User: My target is 3-oxoacyl-[acyl-carrier-protein] reductase: MLLKGKVALITGAGRGIGRAIALAFAREGAQVAVTGRNIDRLAQVVDEIRAGGGEAEAFTLDVTRESDALSVVEEVVGKWGSIDLLVNNAGVITYHTPVWETSPEQWDEVMNTNLRGIHLVCRAVTPQMIEREEGIIINIGSSSGRQPEGDFGAYVTSKWGVIGYTASLAHSLRPYGINVNGINPDWVDTDMARAYYPDGDPGWITGEQVAQAALYLAAHAPRLMTGQFIDLFGG

My starting binder is this nanobody: QVQLVESGGGLVQAGGSLRLSCAASGSGSIILYSGWYRQAPGKQRELVAAIDFFAPITYADSVKGRFTLSRDNAKNTVYLQMNSLKPEDTAVYYCNVDTARDYWGQGTQVTVSS

The predicted pose of the binder on its target:
């Protein structure tokens, strides 16, 4: 078990990529704090982990609310003693509109979740990592953090921001032996994605492939690998 | 702001069929997740079926082969076709939709008489 004795907190863990990472970490022996906005979806994931013999607990967390982040971190540390692994996965893909037609409110909604939310959760988690001089942070970006995507300006900007945030935080945390890296996935090949784009794309990936990259960053990445991203664009 | 309109519930005899629908209207946000949950009296709410942008369609073991989830992207509507209904399928069925925010429908009653 690659993560035996590790405590992981995963945002947006009730579905999609976050769920895939939570399942993979639990299979490898981590105690997993499954967090997100919908307690019923989180409970489903916890049940799946426990049925496989793993350990998990659900915590409601809206990453846009600082009080939620502080409260969840306190609860997780109280329950399991630490947070060794943070996966920042919560995010939204909204508003396919040209920049001059994207309202400040639409812009803020995307930026508050995809970028400010990462900052708020990191603010809550890093003090105990710094005090222990131990921790790993994994930020879920996007292929949209490397190149533009249609008229998704707010989304693209937020994902480029994740790359800069990751690099800056990694620099600041280096003296404490805390690594900060990320993953840039492309579209996941699912029935819903195919409903929008029936022909698909050779570059589309699976949630399990993203989880494999997360396991590498959590368990195998060299200590000197920090501030970096794994790009998973398929083809 | 997204509004959810659920329909298609009702009373049906065992072995019968019903089709639930959940129409989402509002902002132009991409819907990342649509799911049906159910709650019988005195029981916890449980997942029935879900379609996810980042994962395969999920069905509860108790409904596999009998229920089919589908989606009309043009209408932002998700459907649950329920065939071979059993009395134990009796519950309030709730639609759950995830966009930039998490939304729940008000529920629709499904009653299966023996």
């Amino acid at each position: 078990m690659l993560l035996k004795g590790k405590v992981a907190l995963i945002t947006g863990a009730g579905r999609g990529i976050g769920r895939a990472i939570a399942l993979a970490f639990a299979r490898e022996g981590a105690q997993v704090a499954v967090t997100g906005r919908n307690i019923d979806r989180l409970a489903q994931v916890v049940d799946e982990i426990r049925a496989g013999g793993g350990e998990a607990e659900a915590f409601t967390l809206d990453v846009t609310r600082e009080s939620d982040a502080l409260s969840v971190v306190e609860e997780v540390v109280g329950k399991w003693g630490s947070i060794d692994l943070l996966v920042n996965n919560a995010g939204v893909i909204t508003y396919h509109t040209p920049v001059w037609e994207t309202s400040p409110e639409q812009w803020d909604e995307v930026m508050n979740t995809n970028l400010r939310g990462i900052h708020l959760v990191c603010r809550a988690v890093t003090p105990q990592m710094i005090e222990r001089e131990e921790g790993i942070i994994i930020n879920i970006g996007s292929s949209s953090g490397r190149q533009p995507e249609g008229d998704f300006g707010a989304y693209v900007t937020s994902k480029w921001g994740v790359i800069g945030y990751t690099a800056s935080l990694a620099h600041s945390l280096r003296p404490y032996g805390i690594n900060v890296n990320g993953i840039n996935p492309d579209w996941v090949d699912t029935d819903m994605a195919r409903a929008y784009y029936p022909d698909g794309d050779p570059g589309w990936i699976t949630g399990e492939q993203v989880a494999q990259a997360a396991l590498y960053l959590a368990a195998h990445a060299p200590r000197l690998m920090t501030g970096q991203f794994i790009d998973l664009f398929g083809g | 702001q997204v509004q959810l309109v659920e329909s298609g519930g009702g009373l049906v005899q065992a072995g019968g069929s019903l089709r639930l629908s959940c129409a989402a209207s509002g902002s132009g946000s991409i819907i990342l997740y649509s799911g049906w949950y159910r709650q019988a009296p005195g029981k916890q709410r449980e997942l029935v079926a879900a379609i996810d942008f980042f994962a395969p369609i999920t069905y509860a073991d108790s409904v596999k082969g009998r229920f089919t989830l589908s989606r009309d992207n043009a209408k932002n509507t998700v459907y649950l076709q329920m065939n071979s209904l059993k009395p134990e399928d009796t519950a309030v069925y709730y639609c759950n939709v995830d966009t930039a925010r998490d939304y729940w429908g008000q529920g629709t009653q499904v009653t299966v008489s023996s």

How does it sit on the target?

Expert: The binder's CDR3 sets Asp98 against a basic patch of target Arg15, Arg37 and Arg41, where Tyr33 of CDR1 also rests. In CDR2, Phe53 lies against target Trp187, Met192 and Tyr196, and Phe54 against target Gly16, Ile17 and Val188. Numbering is sequential along each chain, not by antibody convention. All structures and binding effects here are computed, not measured.

User: Would Gly28Tyr/Ile51Val/Ala100Phe make a stronger or a weaker binder?

Expert: Weaker, the prediction suggests. Originally, binder Ile51 meets target Met192, and binder Ala100 meets target Arg37 and Glu109. The candidate cannot be placed reliably, so crowding by the new rings is only a guess. The start remains the template, meaning the best design so far.

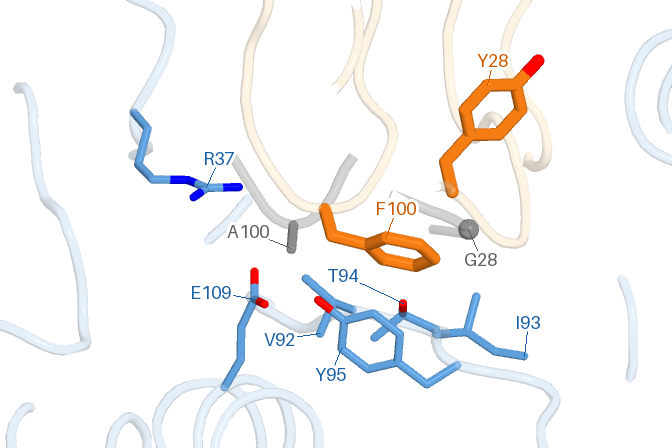
Ala100Phe and Gly28Tyr, old side chains gray and new ones orange, with target residues including Arg37, Tyr95 and Glu109 in blue. The close-ups each come from a single predicted structure, whose polar contacts are dashed; only those that persist from model to model count as bonds in the text.

User: Good or bad for binding: Ser29Phe/Asp98Glu/Arg101Gly?

Expert: Good, as modelled, and this becomes the template. Binder Glu98 keeps the salt bridges to the target's arginines and adds packing against target Arg15, perhaps through its longer reach. Binder Phe29 and Gly101 only graze the surface, while the backbones of binder Ile31 and Asp52 gain hydrogen bonds to target Tyr196 and Thr190, respectively. No single mutation can take the credit.

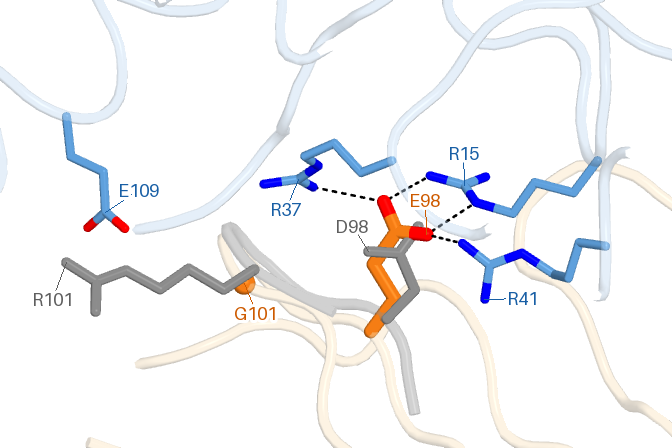
Asp98Glu and Arg101Gly with target Arg15, Arg37, Arg41 and Glu109.

User: What does Gly28Ser/Tyr33Lys do to affinity?

Expert: It lowers predicted affinity sharply. Binder Gly28 makes little contact, but Tyr33 lies against target Arg15 and Arg41, which would plausibly repel a lysine. No dependable pose emerges to confirm that.

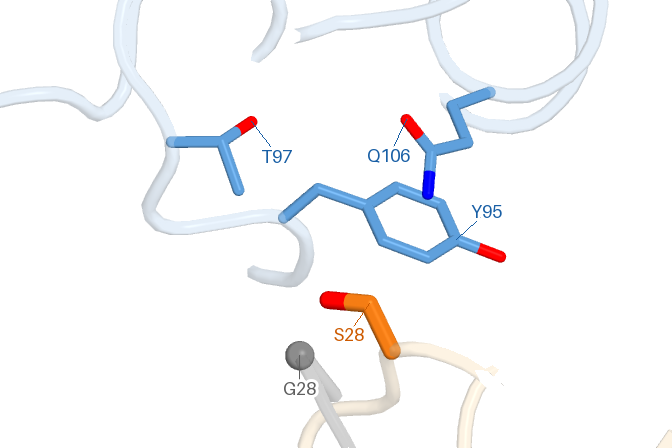
Gly28Ser overlaid on the template's pose, with target Tyr95, Thr97 and Gln106.

User: Is Leu32Val/Tyr33Arg/Gly101His a better binder than the template?

Expert: No, it is predicted to be far poorer. Valine shortens a side chain that reaches target Arg15 and Ile93, and arginine brings positive charge to the basic patch. Either could hurt, but the new contacts are uncertain.

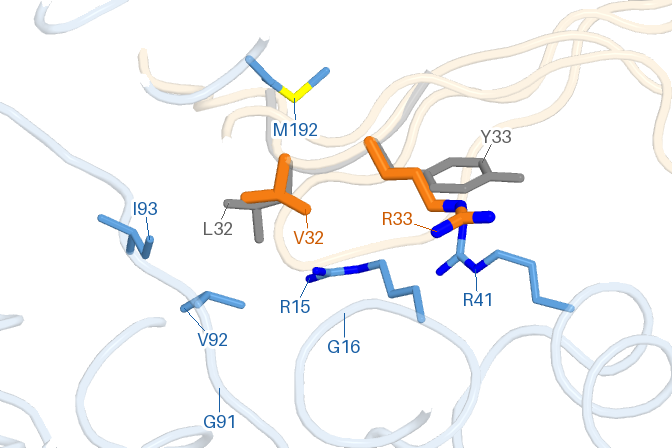
Leu32Val and Tyr33Arg overlaid on the template's pose, with target Arg15, Arg41 and Ile93.

User: Does Asp52Glu/Glu98Gln/Asp102Asn gain or lose affinity?

Expert: It loses heavily in the prediction, with no trustworthy placement. Neutral amides at binder positions 98 and 102 cannot form the template's salt bridges to the arginine patch. Lengthening binder Asp52 may also disturb its hydrogen bond to the target's Gly16 backbone.

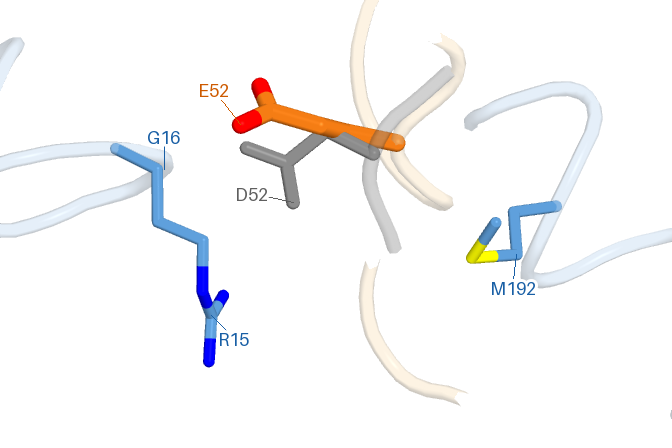
Asp52Glu overlaid on the template's pose, with target Arg15, Gly16 and Met192.

User: Would Tyr33Trp/Phe53Leu/Glu98Asp be a stronger or a weaker candidate?

Expert: Much weaker, by prediction, and its binding geometry is unresolved. Binder Asp98 forms salt bridges in the starting design, so suspicion falls more on the bulkier ring at 33, or on losing the ring that meets target Trp187 and Tyr196.

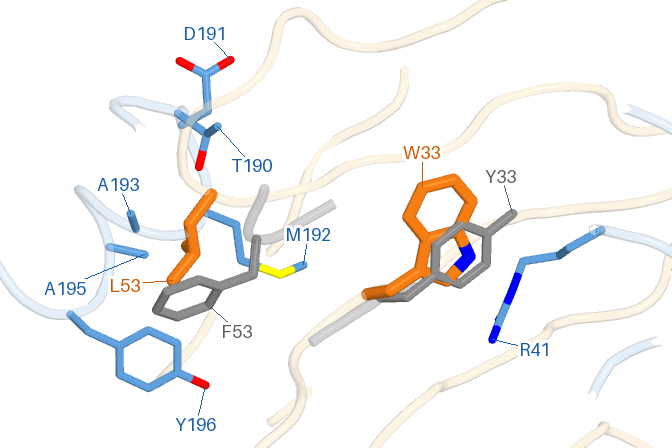
Phe53Leu and Tyr33Trp overlaid on the template's pose, with target Arg41, Met192 and Tyr196.

User: Good or bad for binding: Tyr33Arg/Ser34Ala/Phe53Thr?

Expert: Very bad, as computed. Binder Ser34 only brushes target Met192, but the other mutations remove aromatic rings from both the basic patch and the hydrophobic surface around target Trp187. That may explain why no convincing complex appears.

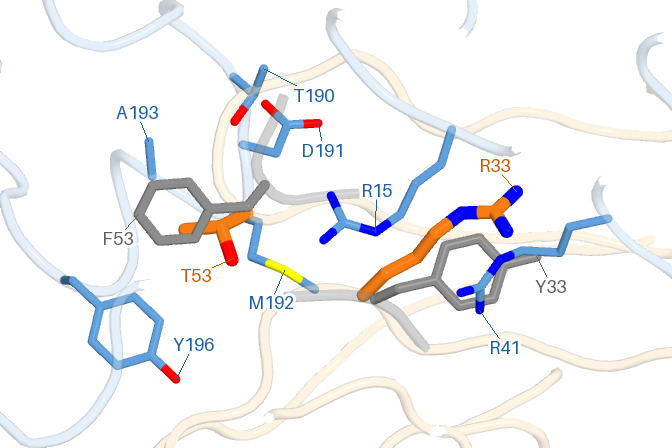
Phe53Thr and Tyr33Arg overlaid on the template's pose, with target Arg15, Arg41, Met192 and Tyr196.

User: What does Phe29His/Ile30Tyr/Phe53Trp do to affinity?

Expert: Nothing meaningful; predicted affinity holds steady and the template stays. Binder His29 gains a hydrogen bond to target Glu109, binder Tyr30 spreads onto target Ile93, Thr94 and Tyr95, and tryptophan keeps most of the packing at 53. Binder Ile31, however, loses its backbone bond to target Tyr196. Extra contacts need not improve a design.

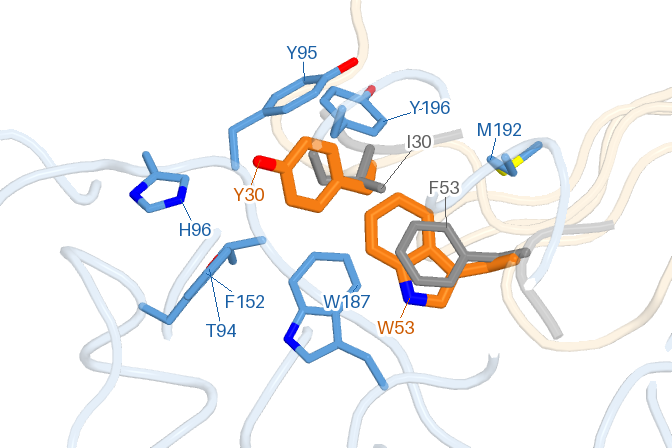
Phe53Trp and Ile30Tyr with target Tyr95, Phe152, Trp187 and Tyr196.

User: Is Phe29Lys/Tyr33Asp/Phe54Ile a better binder than the template?

Expert: No, it is expected to be much poorer, and it finds no clear position on the target. Aspartate complements the target's arginines in charge, but may not replace tyrosine's broad packing. The binder also loses its ring against target Ile17 and Val188.

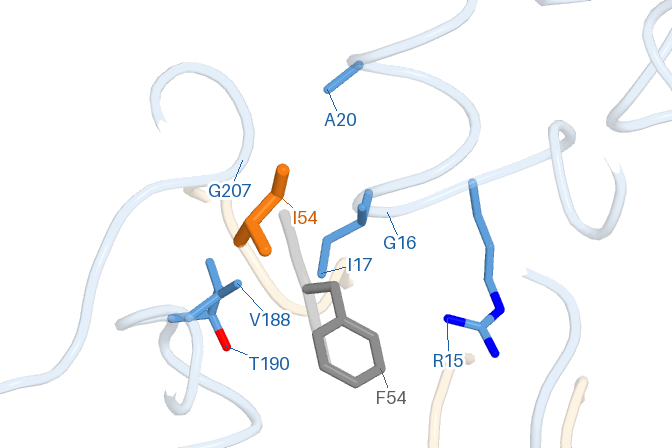
Phe54Ile overlaid on the template's pose, with target Gly16, Ile17 and Val188.

User: Does Gly28Asn/Leu32Gln/Gly101Arg gain or lose affinity?

Expert: It gains predicted affinity and becomes the template. Where leucine only packs, binder Gln32 hydrogen-bonds to the target's Ile93 backbone. Binder Asn28 reaches target Thr97, and the restored Arg101 forms a salt bridge with target Glu109. Any of these could contribute.

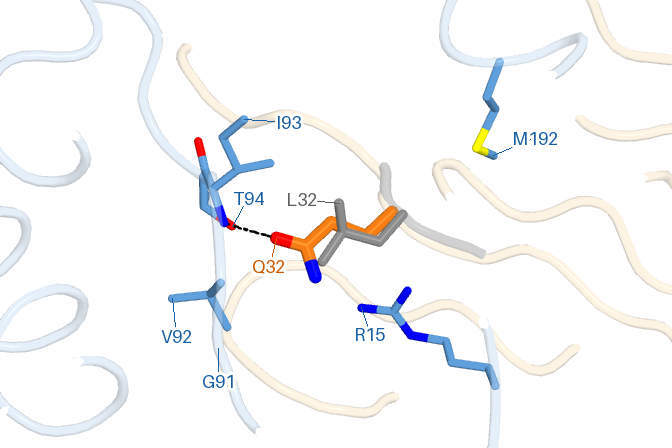
Leu32Gln with target Arg15, Gly91, Val92 and Ile93.

User: Would Ile30Gly/Phe53Met/Asp102Thr be stronger or weaker?

Expert: Far weaker, the modelling suggests. It removes the side chain touching target Phe152 and Tyr196, the ring beside target Trp187, and an acid paired with target Arg41. Without a reliable structure, the main cause is unclear.

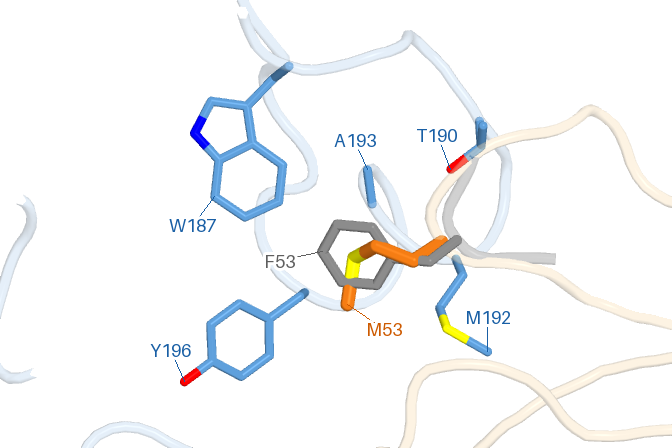
Phe53Met with target Trp187, Met192 and Tyr196.

User: Good or bad for binding: Ile30Thr/Ile51Thr/Asp52Leu?

Expert: Bad, by a wide predicted margin. The threonines offer less hydrophobic surface to target Phe152, Tyr196 and Met192, and leucine cannot reproduce aspartate's polar bonds to target Arg15 and Gly16. These are inferences from the template, since the candidate's placement is uncertain.

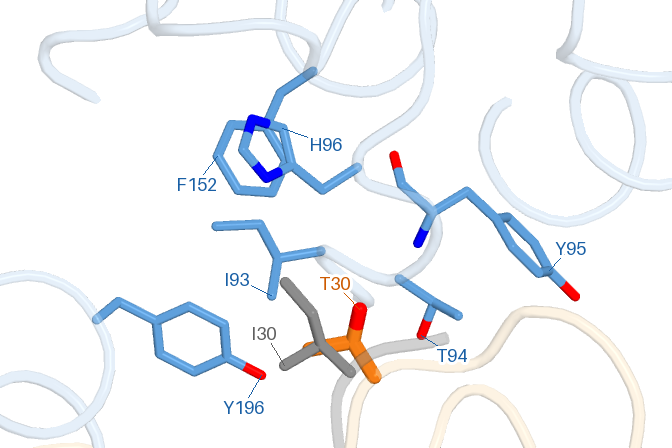
Ile30Thr overlaid on the template's pose, with target Ile93, Phe152 and Tyr196.

User: What does Asn28Gly/Ser34Glu do to affinity?

Expert: It raises computed affinity, and both mutations carry forward. Binder Gly28 trades contact with target Thr97 for a backbone hydrogen bond with target Tyr95, and binder Glu34 packs against target Met192, which serine hardly reaches. Binder Phe29 settles onto target Val92, Gln106 and Glu109, although binder Ile30 and Gln32 give up some contacts. Glycine's flexibility may let the loop adjust.

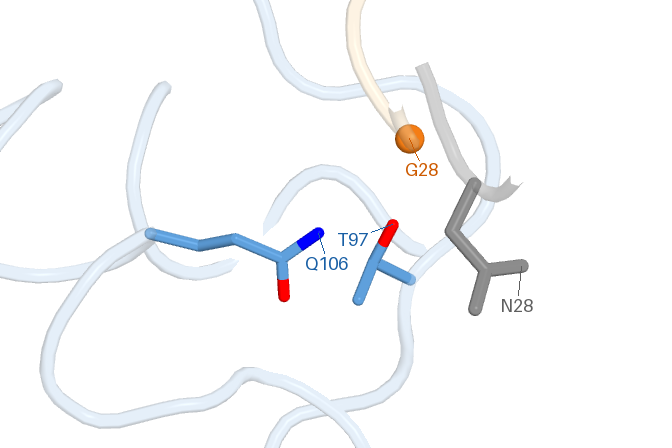
Asn28Gly with target Thr97 and Gln106.

User: Is Glu34Leu/Ala55Val/Glu98Asn a better binder than the template?

Expert: No, it is modelled as far poorer. Binder Asn98 makes only a hydrogen bond to target Arg15 in place of glutamate's salt bridges, probably a costly exchange. Binder Leu34 scarcely reaches target Met192, and binder Phe29 loses packing. Valine's closer contact with target Gly16 apparently fails to compensate.

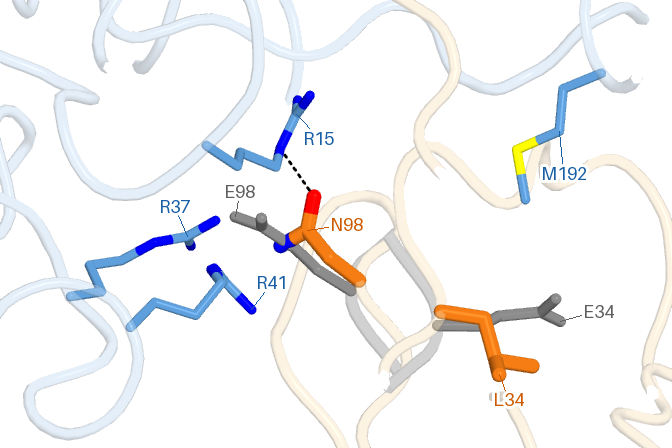
Glu98Asn and Glu34Leu with target Arg15, Arg37, Arg41 and Met192.

User: Does Gly28Ala/Ile31Ser/Arg101Leu gain or lose affinity?

Expert: It loses a great deal of predicted affinity. Binder position 28 gives up its backbone bond with target Tyr95, position 31 its hold on target Met192 and Tyr196, and position 101 its salt bridge with target Glu109. The replacements merely skim the surface, and binder Phe29 again loses packing.

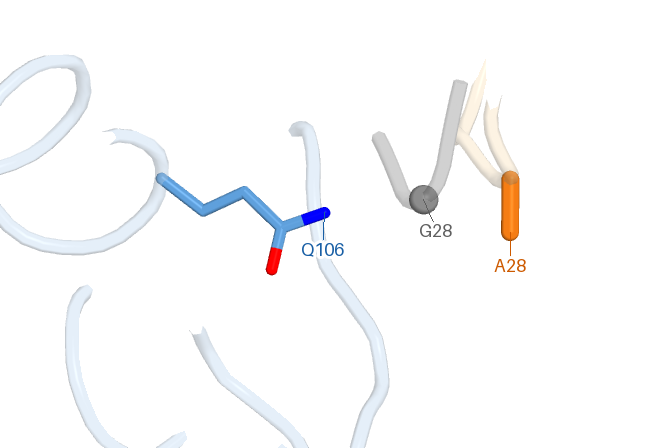
Gly28Ala with target Gln106.

User: Would Phe54Ile/Ala100His be a stronger or a weaker candidate?

Expert: Much weaker, according to the prediction. Binder His100 keeps alanine's contacts, and Ile54 keeps phenylalanine's except for target Ile93. Binder Asp52 loses its backbone bond to target Thr190. These modest changes do not readily explain so large a drop.

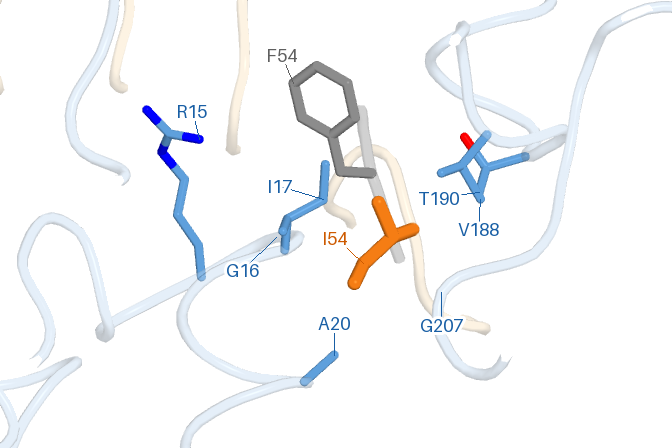
Phe54Ile with target Gly16, Ile17, Val188 and Thr190.

User: Which design is best overall?

Expert: The template carrying Ser29Phe/Leu32Gln/Ser34Glu/Asp98Glu, with positions 28 and 101 back at their starting residues. It is predicted to bind far better than the start, with moderate confidence in the interface.

Its sequence is: QVQLVESGGGLVQAGGSLRLSCAASGSGFIIQYEGWYRQAPGKQRELVAAIDFFAPITYADSVKGRFTLSRDNAKNTVYLQMNSLKPEDTAVYYCNVETARDYWGQGTQVTVSS

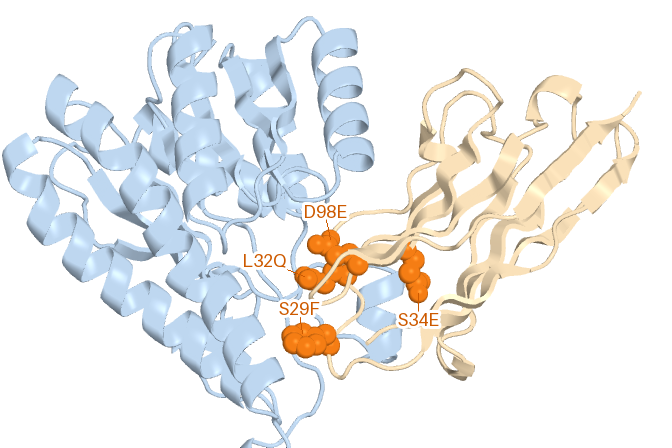
The whole final complex, target pale blue and binder pale orange, with side chains that differ from the start as orange spheres.

User: What does this target want from a binder?

Expert: The predictions favor acids, binder Glu98 and Asp102, facing the target's Arg15, Arg37 and Arg41 patch, with binder Tyr33 packed alongside. They favor aromatic rings at binder 53 and 54, against the surfaces around target Trp187 and Ile17; tryptophan appears tolerated at 53. Binder Asp52 supplies a hydrogen bond to the target's backbone, and binder Arg101 pairs with target Glu109. In CDR1, the preferred combination is a flexible Gly28, hydrophobic residues at 29 to 31, and long polar side chains at 32 and 34.

Because the mutations come in groups, each preference is an inference. With that caution, the predictions argue against neutralizing the binder's acids, replacing its Tyr33, shrinking its Ile30 or Ile31, or putting nonaromatic side chains at 53 or 54.